Editing a nanobody against a Hyphomicrobiales transfer agent protein

The target was a transfer agent protein from Hyphomicrobiales, possibly just one domain of it.

Target sequence: MANRLRGEVEAVLDGERRTLCLTLGALAELETALKADDLGALARRFGEGRLKAREAIAVIGAGLRGAGQAVGDDEVAAMRIDGGAAGFVRLVGQLLEATFEGGEA

The binder was a nanobody, numbered here sequentially along its chain rather than by an antibody scheme.

Starting sequence: QVQLQESGGGLVQAGDSLRLSCAASGRSISSYTMGWFRQAPGKEREFVAGINRSGDSTHYADFVKGRFTISRDNVKNTVYLQMNSLKPEDTAVYYCAASGMRLLGAYEAQYDYWGQGTQVTVSS

Folding the sequences together gives this model.
């Protein structure tokens, strides 16, 4: 079971329950992959409804690897989630919230 | 469970102003990020404006920046959308929505609770 206080989020991907977490290492990965000067920009783009599919894949992939799974972003791009595209949006939102807004009651 | 009911829609002329209200019941909106969406005939529902739990952070779609203002009154359990300088292209059903997520966002999928909508029609 995922611990949201530790920034963990749980999702069912390809029918399997998986834990995701944007650790400091995962965040460093995202900075490199997205060439972002400021990871707060991801939350802002999410808030604007402008997060690109490749950015979502990178966030989810970094989250899976942060939680210890050896999966590449190409594998993530092929995964299915309940709700399809909407499901991926919710998962990214949950990860960003757990990372940047976490710990609040 | 929070229930949302929009009001204040109607028929207005281009250039007019209109204030939409979203009355909440069942739970306090202080626990929710709130948003307004709209859907014109034949189009997908689109984000208009959002406001965080405290009301100190807001976000607006590009097409409405400067003309619309979202606000909230947690005591009255109500969210508002002040719409100024209305145009015919603003004609749509407007929906109030609530999200249990603290992160302010424009994606329809993050909002868990929705009102029934109120029609706004702007004639030229």
């Amino acid at each position: 079971m995922a611990n949201r206080l530790r920034g963990e989020v749980e999702a069912v991907l390809d029918g399997e329950r998986r834990t995701l977490c944007l650790t400091l290492g995962a965040l460093a990965e995202l900075e490199t992959a997205l060439k972002a000067d400021d990871l707060g920009a991801l939350a802002r783009r999410f808030g604007e409804g402008r997060l690109k599919a490749r950015e979502a894949i990178a966030v989810i992939g970094a989250g899976l690897r942060g939680a210890g799974q050896a999966v590449g972003d190409d594998e993530v791009a092929a995964m299915r989630i309940d709700g399809g595209a909407a499901g991926f949006v919710r998962l990214v939102g949950q990860l960003l919230e757990a990372t940047f807004e976490g710990g609040e009651a | 469970q929070v229930q949302l009911q929009e009001s204040g829609g109607g028929l207005v002329q281009a250039g007019d102003s209109l204030r939409l209200s979203c009355a909440a019941s069942g739970r306090s909106i202080s626990s929710y990020t709130m948003g307004w969406f709209r859907q014109a005939p034949g189009k997908e529902r689109e984000f208009v404006a959002g406001i965080n739990r405290s009301g100190d952070s807001t976000h607006y779609a590009d097409f409405v920046k400067g003309r619309f203002t979202i606000s909230r009154d947690n005591v009255k359990n109500t969210v508002y959308l002040q719409m100024n300088s209305l145009k015919p292209e603003d004609t749509a059903v407007y929906y109030c929505a609530a999200s249990g997520m603290r992160l302010l966002g424009a994606y329809e999928a993050q909002y868990d609770y929705w009102g029934q909508g109120t029609q706004v029609t702007v004639s030229s």

The target's site included a helix end and loop running from Phe46 to Leu51, and a helical stretch from Ala86 to Glu101. The nanobody met it mostly through CDR3, its third binding loop, where all the edits fell. Every structure and outcome here came from computation, not from an assay. Each variant was compared with the working design, the best one up to that point.

1. Gly105Thr made predicted binding stronger. Glycine had only grazed the target's Phe46 and Gly47, whereas threonine rested against Phe46 and hydrogen bonded to its backbone. A small side chain bearing both a methyl and a hydroxyl plausibly suited a spot with a ring beside exposed backbone. The binder's Gln110 also gained contact with the target's Arg90 and a hydrogen bond to the Val89 backbone. This became the working design.

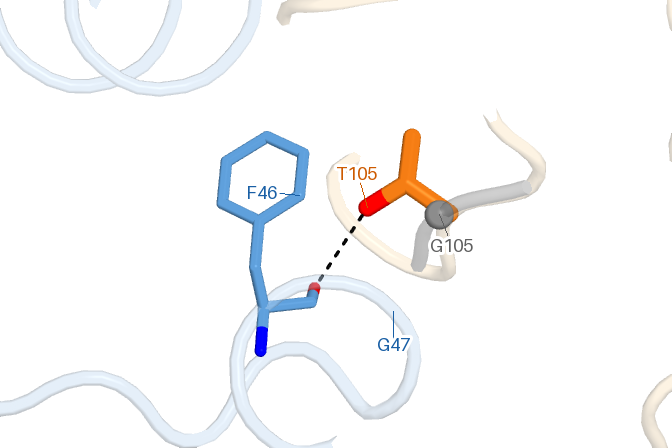
Gly105Thr beside the target's Phe46 and Gly47, with the old side chain gray, the new one orange and target residues blue. Dashes in these pictures mark polar contacts in a single prediction; the text follows the consensus of the predictions, so the two can differ.

2. With Leu104Ser, predicted affinity fell. Both side chains merely brushed the target's Gly47, but the binder's neighboring Leu103 lost its backbone hydrogen bond to the target's Glu97. Leucine may have helped indirectly by supporting the loop's shape, and it stayed.

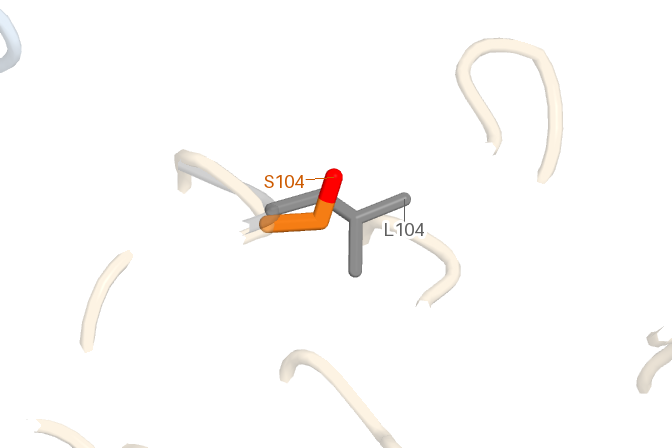
Leu104Ser, with no target residue near enough to be drawn.

3. Leu103Trp with Thr105Ile was strongly disfavored by the calculation, which could not place the binder reliably. Leu103 had nestled against the target's Phe46 and Leu96, where tryptophan may have been awkward, and isoleucine lacked the hydroxyl of Thr105. Either edit could have been responsible, and neither was kept.

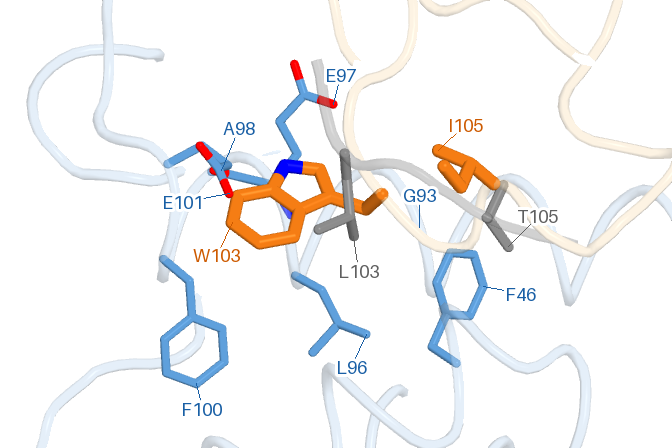
Leu103Trp and Thr105Ile laid onto the earlier design's pose, with target residues including Phe46, Leu96 and Glu97.

4. Leu104Met with Tyr107His was predicted to bind far more weakly. Methionine, like leucine, only skimmed the target's Gly47. Histidine kept tyrosine's contacts with the target's Phe46, Gly49 and Val89 but lost Leu51, and hydrogen bonded to the Phe46 backbone instead. The binder's Thr105 lost its own hold on Phe46. The smaller, more polar ring may have rearranged this patch, though the edits were not separated. Both were dropped.

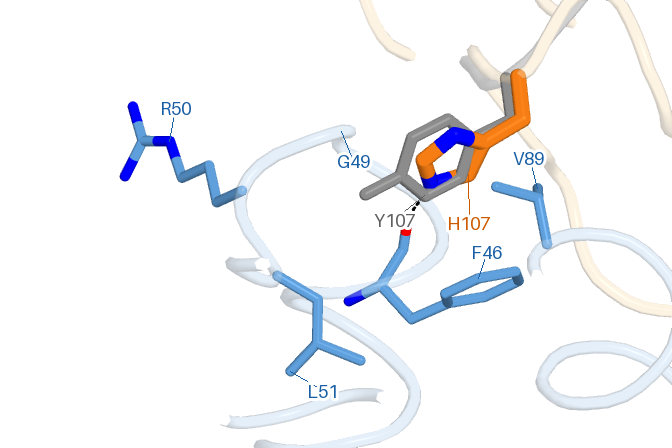
Tyr107His among the target's Phe46, Gly49, Arg50, Leu51 and Val89.

5. Leu103Phe sharply weakened predicted binding and left no trustworthy model of the complex. Leucine's fit against the target's Phe46 and Leu96 evidently needed more than hydrophobicity. A flat, rigid ring may have matched that surface less well, so leucine remained.

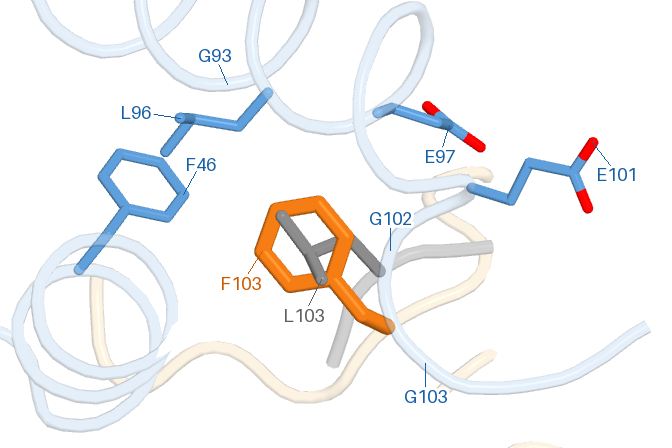
Leu103Phe with target residues including Phe46, Gly93, Leu96 and Glu97.

6. Arg102Thr left predicted affinity about the same. Arginine had formed a salt bridge with the target's Glu97 and reached the target's Glu101 and Gly102. Threonine gave these up but offered Glu97 a side-chain hydrogen bond and kept the backbone one. The positive charge therefore seemed dispensable. With no clear gain, the working design retained arginine.

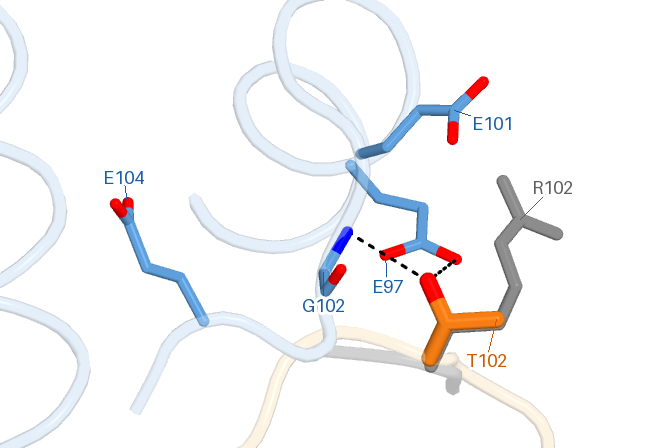
Arg102Thr near the target's Glu97, Glu101, Gly102 and Glu104.

7. For Thr105Val with Tyr107Asp, predicted binding was much weaker, and no dependable pose emerged. Valine has threonine's shape without the hydroxyl that could bond to the target's Phe46 backbone. Aspartate put a short, charged group where a ring had covered the target's Phe46, Leu51 and Val89. Both were plausible liabilities, and the pair was discarded.

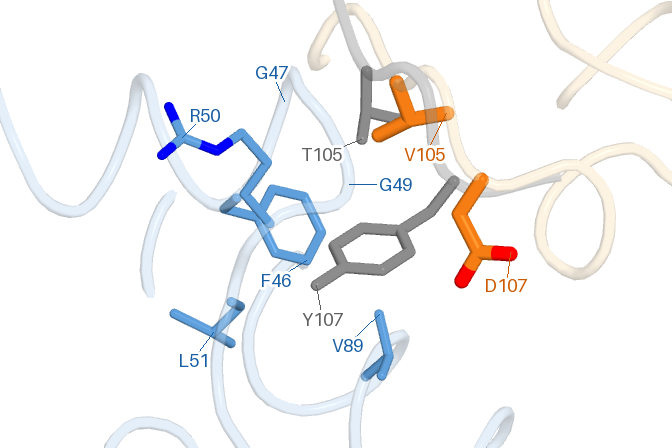
Thr105Val and Tyr107Asp with target residues including Phe46, Leu51 and Val89.

8. Tyr107Phe with Gln110Ala was predicted to bind more tightly. Phenylalanine lost tyrosine's hydrogen bond to the target's Leu51 backbone, but kept the surrounding contacts and added Arg50. Alanine gave up glutamine's contacts with the target's Phe46, Val89 and Arg90, while the binder's Ala109 now touched Val89. The salt bridge from the binder's Asp62 to Arg50 also disappeared. Better nonpolar fit may have outweighed the lost polar bonds, but neither edit could be credited alone. Both entered the working design.

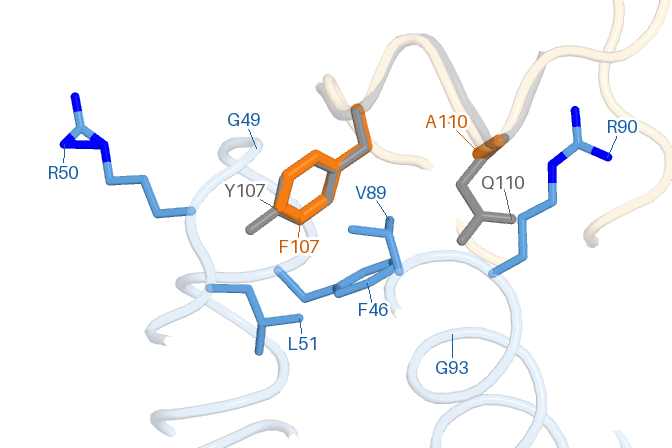
Tyr107Phe and Gln110Ala with target residues including Phe46, Arg50, Leu51, Val89 and Arg90.

9. Ala106Ile caused a steep fall in predicted affinity, with no convincing placement of the binder. Alanine had lain against the target's Glu48 and made a backbone-to-backbone hydrogen bond with Gly47. That bond requires the chains to approach closely, which a bulky, branched side chain may have prevented. Alanine stayed.

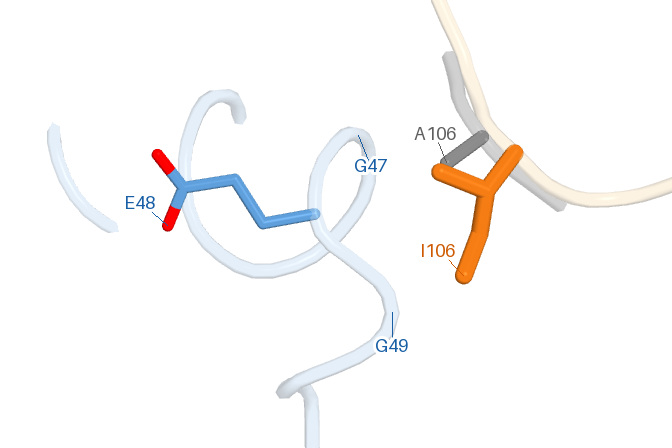
Ala106Ile beside the target's Gly47, Glu48 and Gly49.

10. The calculation disfavored Ala109Ile. Isoleucine still touched the target's Ala86 and Val89, but the backbone hydrogen bond to Arg90 was gone. The extra bulk probably held the loop away from the helix, and the edit was not kept.

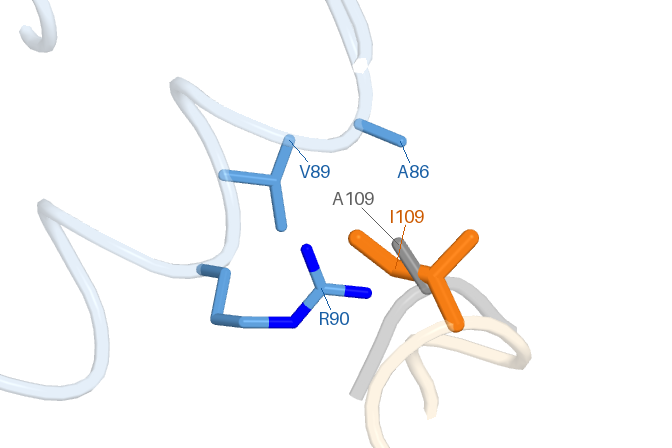
Ala109Ile facing the target's Ala86, Val89 and Arg90.

11. Thr105Leu was predicted to bind much more weakly, and its pose was unreliable. Leucine is larger than threonine and has no side-chain group to bond with the target's Phe46 backbone. This edit stood alone, showing that a nonpolar replacement here could be enough to undo the modelled interface. Threonine remained.

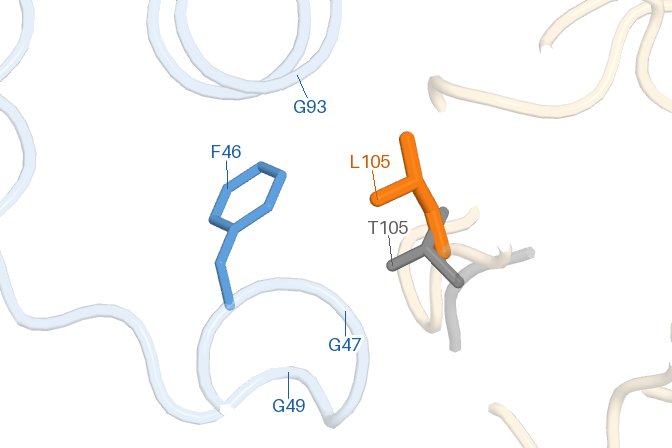
Thr105Leu with the target's Phe46, Gly47, Gly49 and Gly93.

12. Gly100Arg with Met101Leu made no clear difference to predicted binding. Neither glycine nor arginine at the binder's position 100 held a lasting contact with the target. Leucine preserved methionine's contact with the target's Gly93 and added Gln94, apparently serving as a similar nonpolar cover for the helix. Neither edit was carried forward.

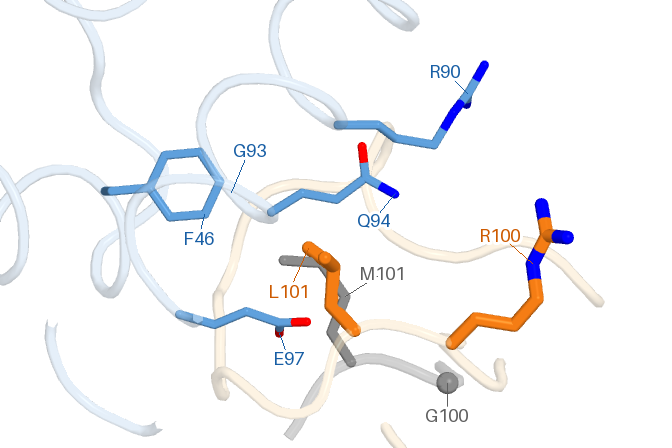
Gly100Arg and Met101Leu with target residues including Gly93 and Gln94.

13. Met101Val, in turn, lowered predicted affinity greatly. Valine still touched the target's Gly93 and also met Arg90, so the contacts did not explain the loss. Unlike methionine and leucine, valine is short and branches right beside the backbone, which might have altered the loop's fit. Methionine was retained.

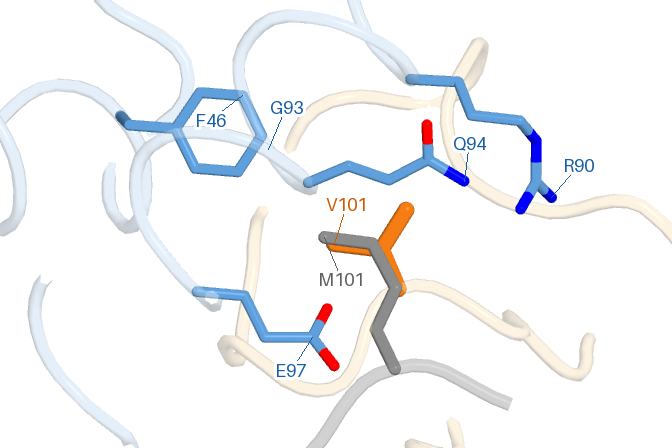
Met101Val with target residues including Arg90 and Gly93.

14. Predicted binding held roughly level with Met101Leu and Leu104Ile. Leucine at 101 kept the target's Gly93 and added Phe46 and Gln94, while isoleucine at 104 had the same glancing contact with Gly47 as its predecessor. These conservative swaps seemed tolerated together, but the additional contacts brought no benefit and the working design was unchanged.

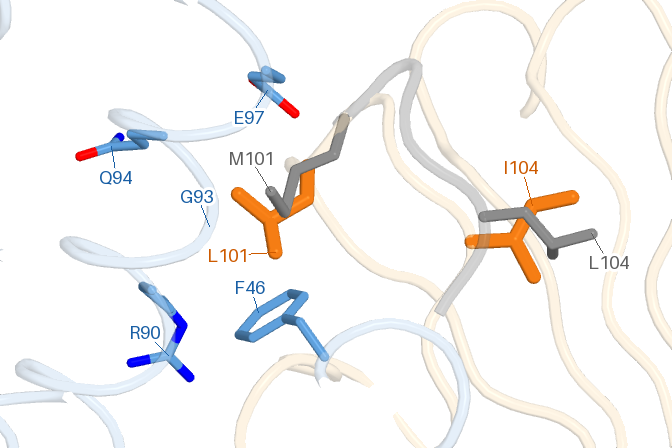
Met101Leu and Leu104Ile with target residues including Phe46, Gly93 and Gln94.

15. Ala109Gly made predicted binding weaker. Glycine preserved the backbone hydrogen bond to the target's Arg90 but lost contact with Ala86 and Val89, the reverse of isoleucine's trade. Alanine was kept, its methyl apparently large enough to reach the helix and small enough to allow the bond.

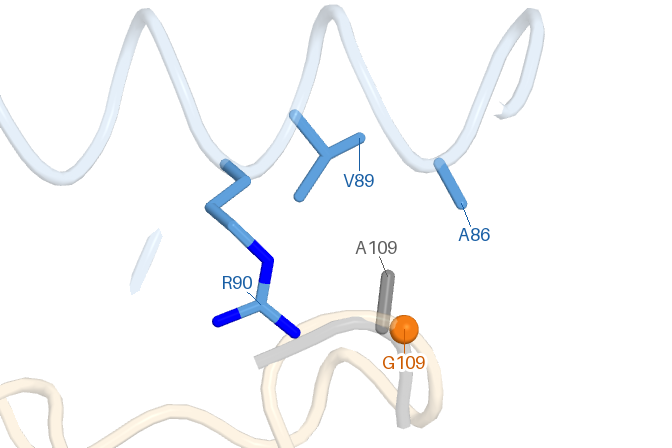
Ala109Gly facing the target's Ala86, Val89 and Arg90.

16. The Leu103Tyr variant was predicted to bind more weakly. Tyrosine touched the target's Phe46 and Leu96 and hydrogen bonded to the Ala43 backbone, but leucine's backbone bond to Glu97 was lost. A ring could thus fit here, perhaps at the price of shifting the loop. The drop was milder than with phenylalanine, though that edit had been made on an earlier working design. Leucine stayed.

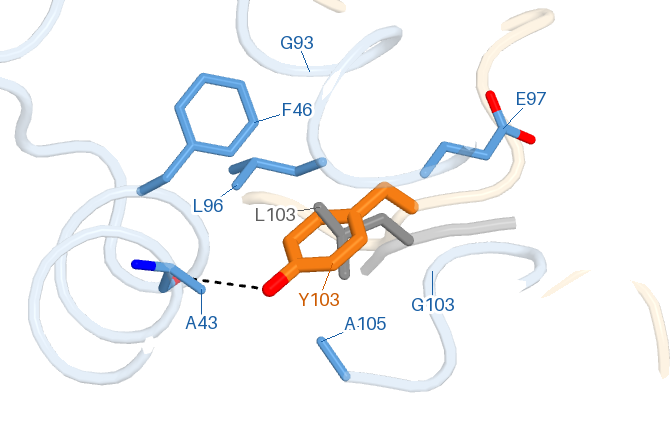
Leu103Tyr with target residues including Ala43, Phe46, Leu96 and Glu97.

17. Leu103Thr with Ala109Lys was heavily disfavored by the calculation. Threonine kept contact with the target's Phe46 but lost the backbone bond to Glu97. Lysine retained the backbone bond to the target's Arg90 and contact with Ala86, while trading Val89 for Ala85. It also brought a positive charge near that arginine. The cost could not be assigned to either edit, and both were dropped.

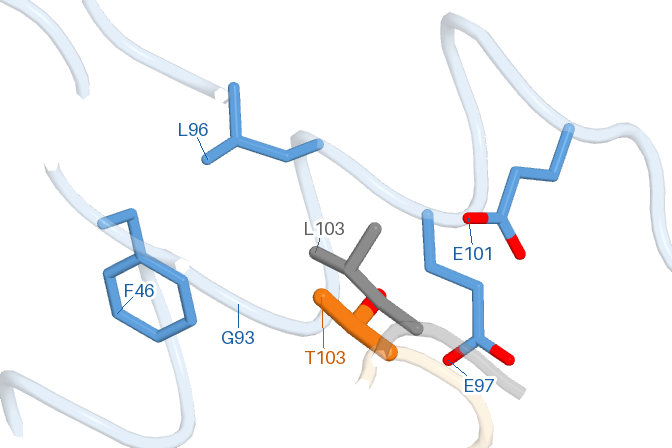
Leu103Thr with target residues including Phe46, Leu96 and Glu97.

18. With Ala106Pro, predicted binding was far weaker. Proline lay against the target's Gly47, Glu48 and Gly49, but the backbone hydrogen bond to Gly47 vanished. Proline has no backbone NH to donate and also restricts the loop's shape, either of which could explain the loss. It was not kept.

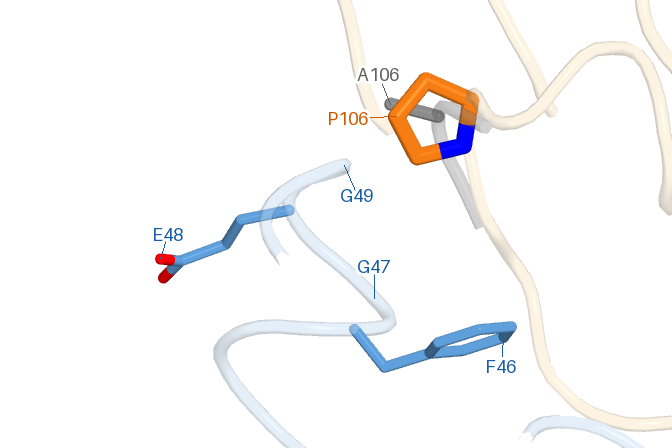
Ala106Pro with the target's Phe46, Gly47, Glu48 and Gly49.

The best design overall was variant 8, carrying Gly105Thr, Tyr107Phe and Gln110Ala. Its predicted binding was far stronger than that of the starting design, although confidence in the modelled interface was only moderate.

Final sequence: QVQLQESGGGLVQAGDSLRLSCAASGRSISSYTMGWFRQAPGKEREFVAGINRSGDSTHYADFVKGRFTISRDNVKNTVYLQMNSLKPEDTAVYYCAASGMRLLTAFEAAYDYWGQGTQVTVSS

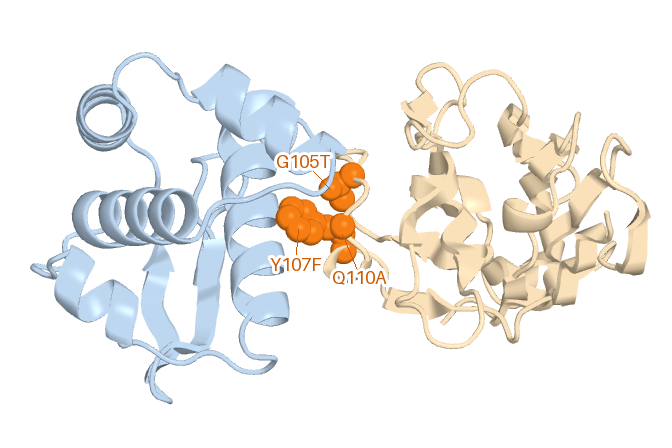
The whole final complex, with the target pale blue, the binder pale orange and side chains that differ from the start as orange spheres.

For this target, the predictions favored a CDR3 that gathered around Phe46 and stayed close enough to form backbone hydrogen bonds. The binder's Leu103, Thr105 and Phe107 carried that center: a nonpolar, nonaromatic side chain at 103, a small hydroxyl-bearing one at 105, and a hydrophobic ring at 107, where phenylalanine was favored together with alanine at 110. Alanine suited binder positions 106 and 109, whose backbones bonded to the target's Gly47 and Arg90. At binder position 101, methionine or leucine covered the target's Gly93, and 104 did well with leucine or isoleucine. The binder's Asp112 formed a salt bridge with the target's Arg90 but was never varied.

The calculations argued against valine at binder position 101, aromatic rings at 103, serine at 104, leucine at 105, isoleucine or proline at 106, and isoleucine or glycine at 109. Histidine and aspartate at 107 were also suspect, though tried only in pairs. A positive charge at 102 seemed optional, and extra contacts did not make up for a lost backbone hydrogen bond at 103 or 106.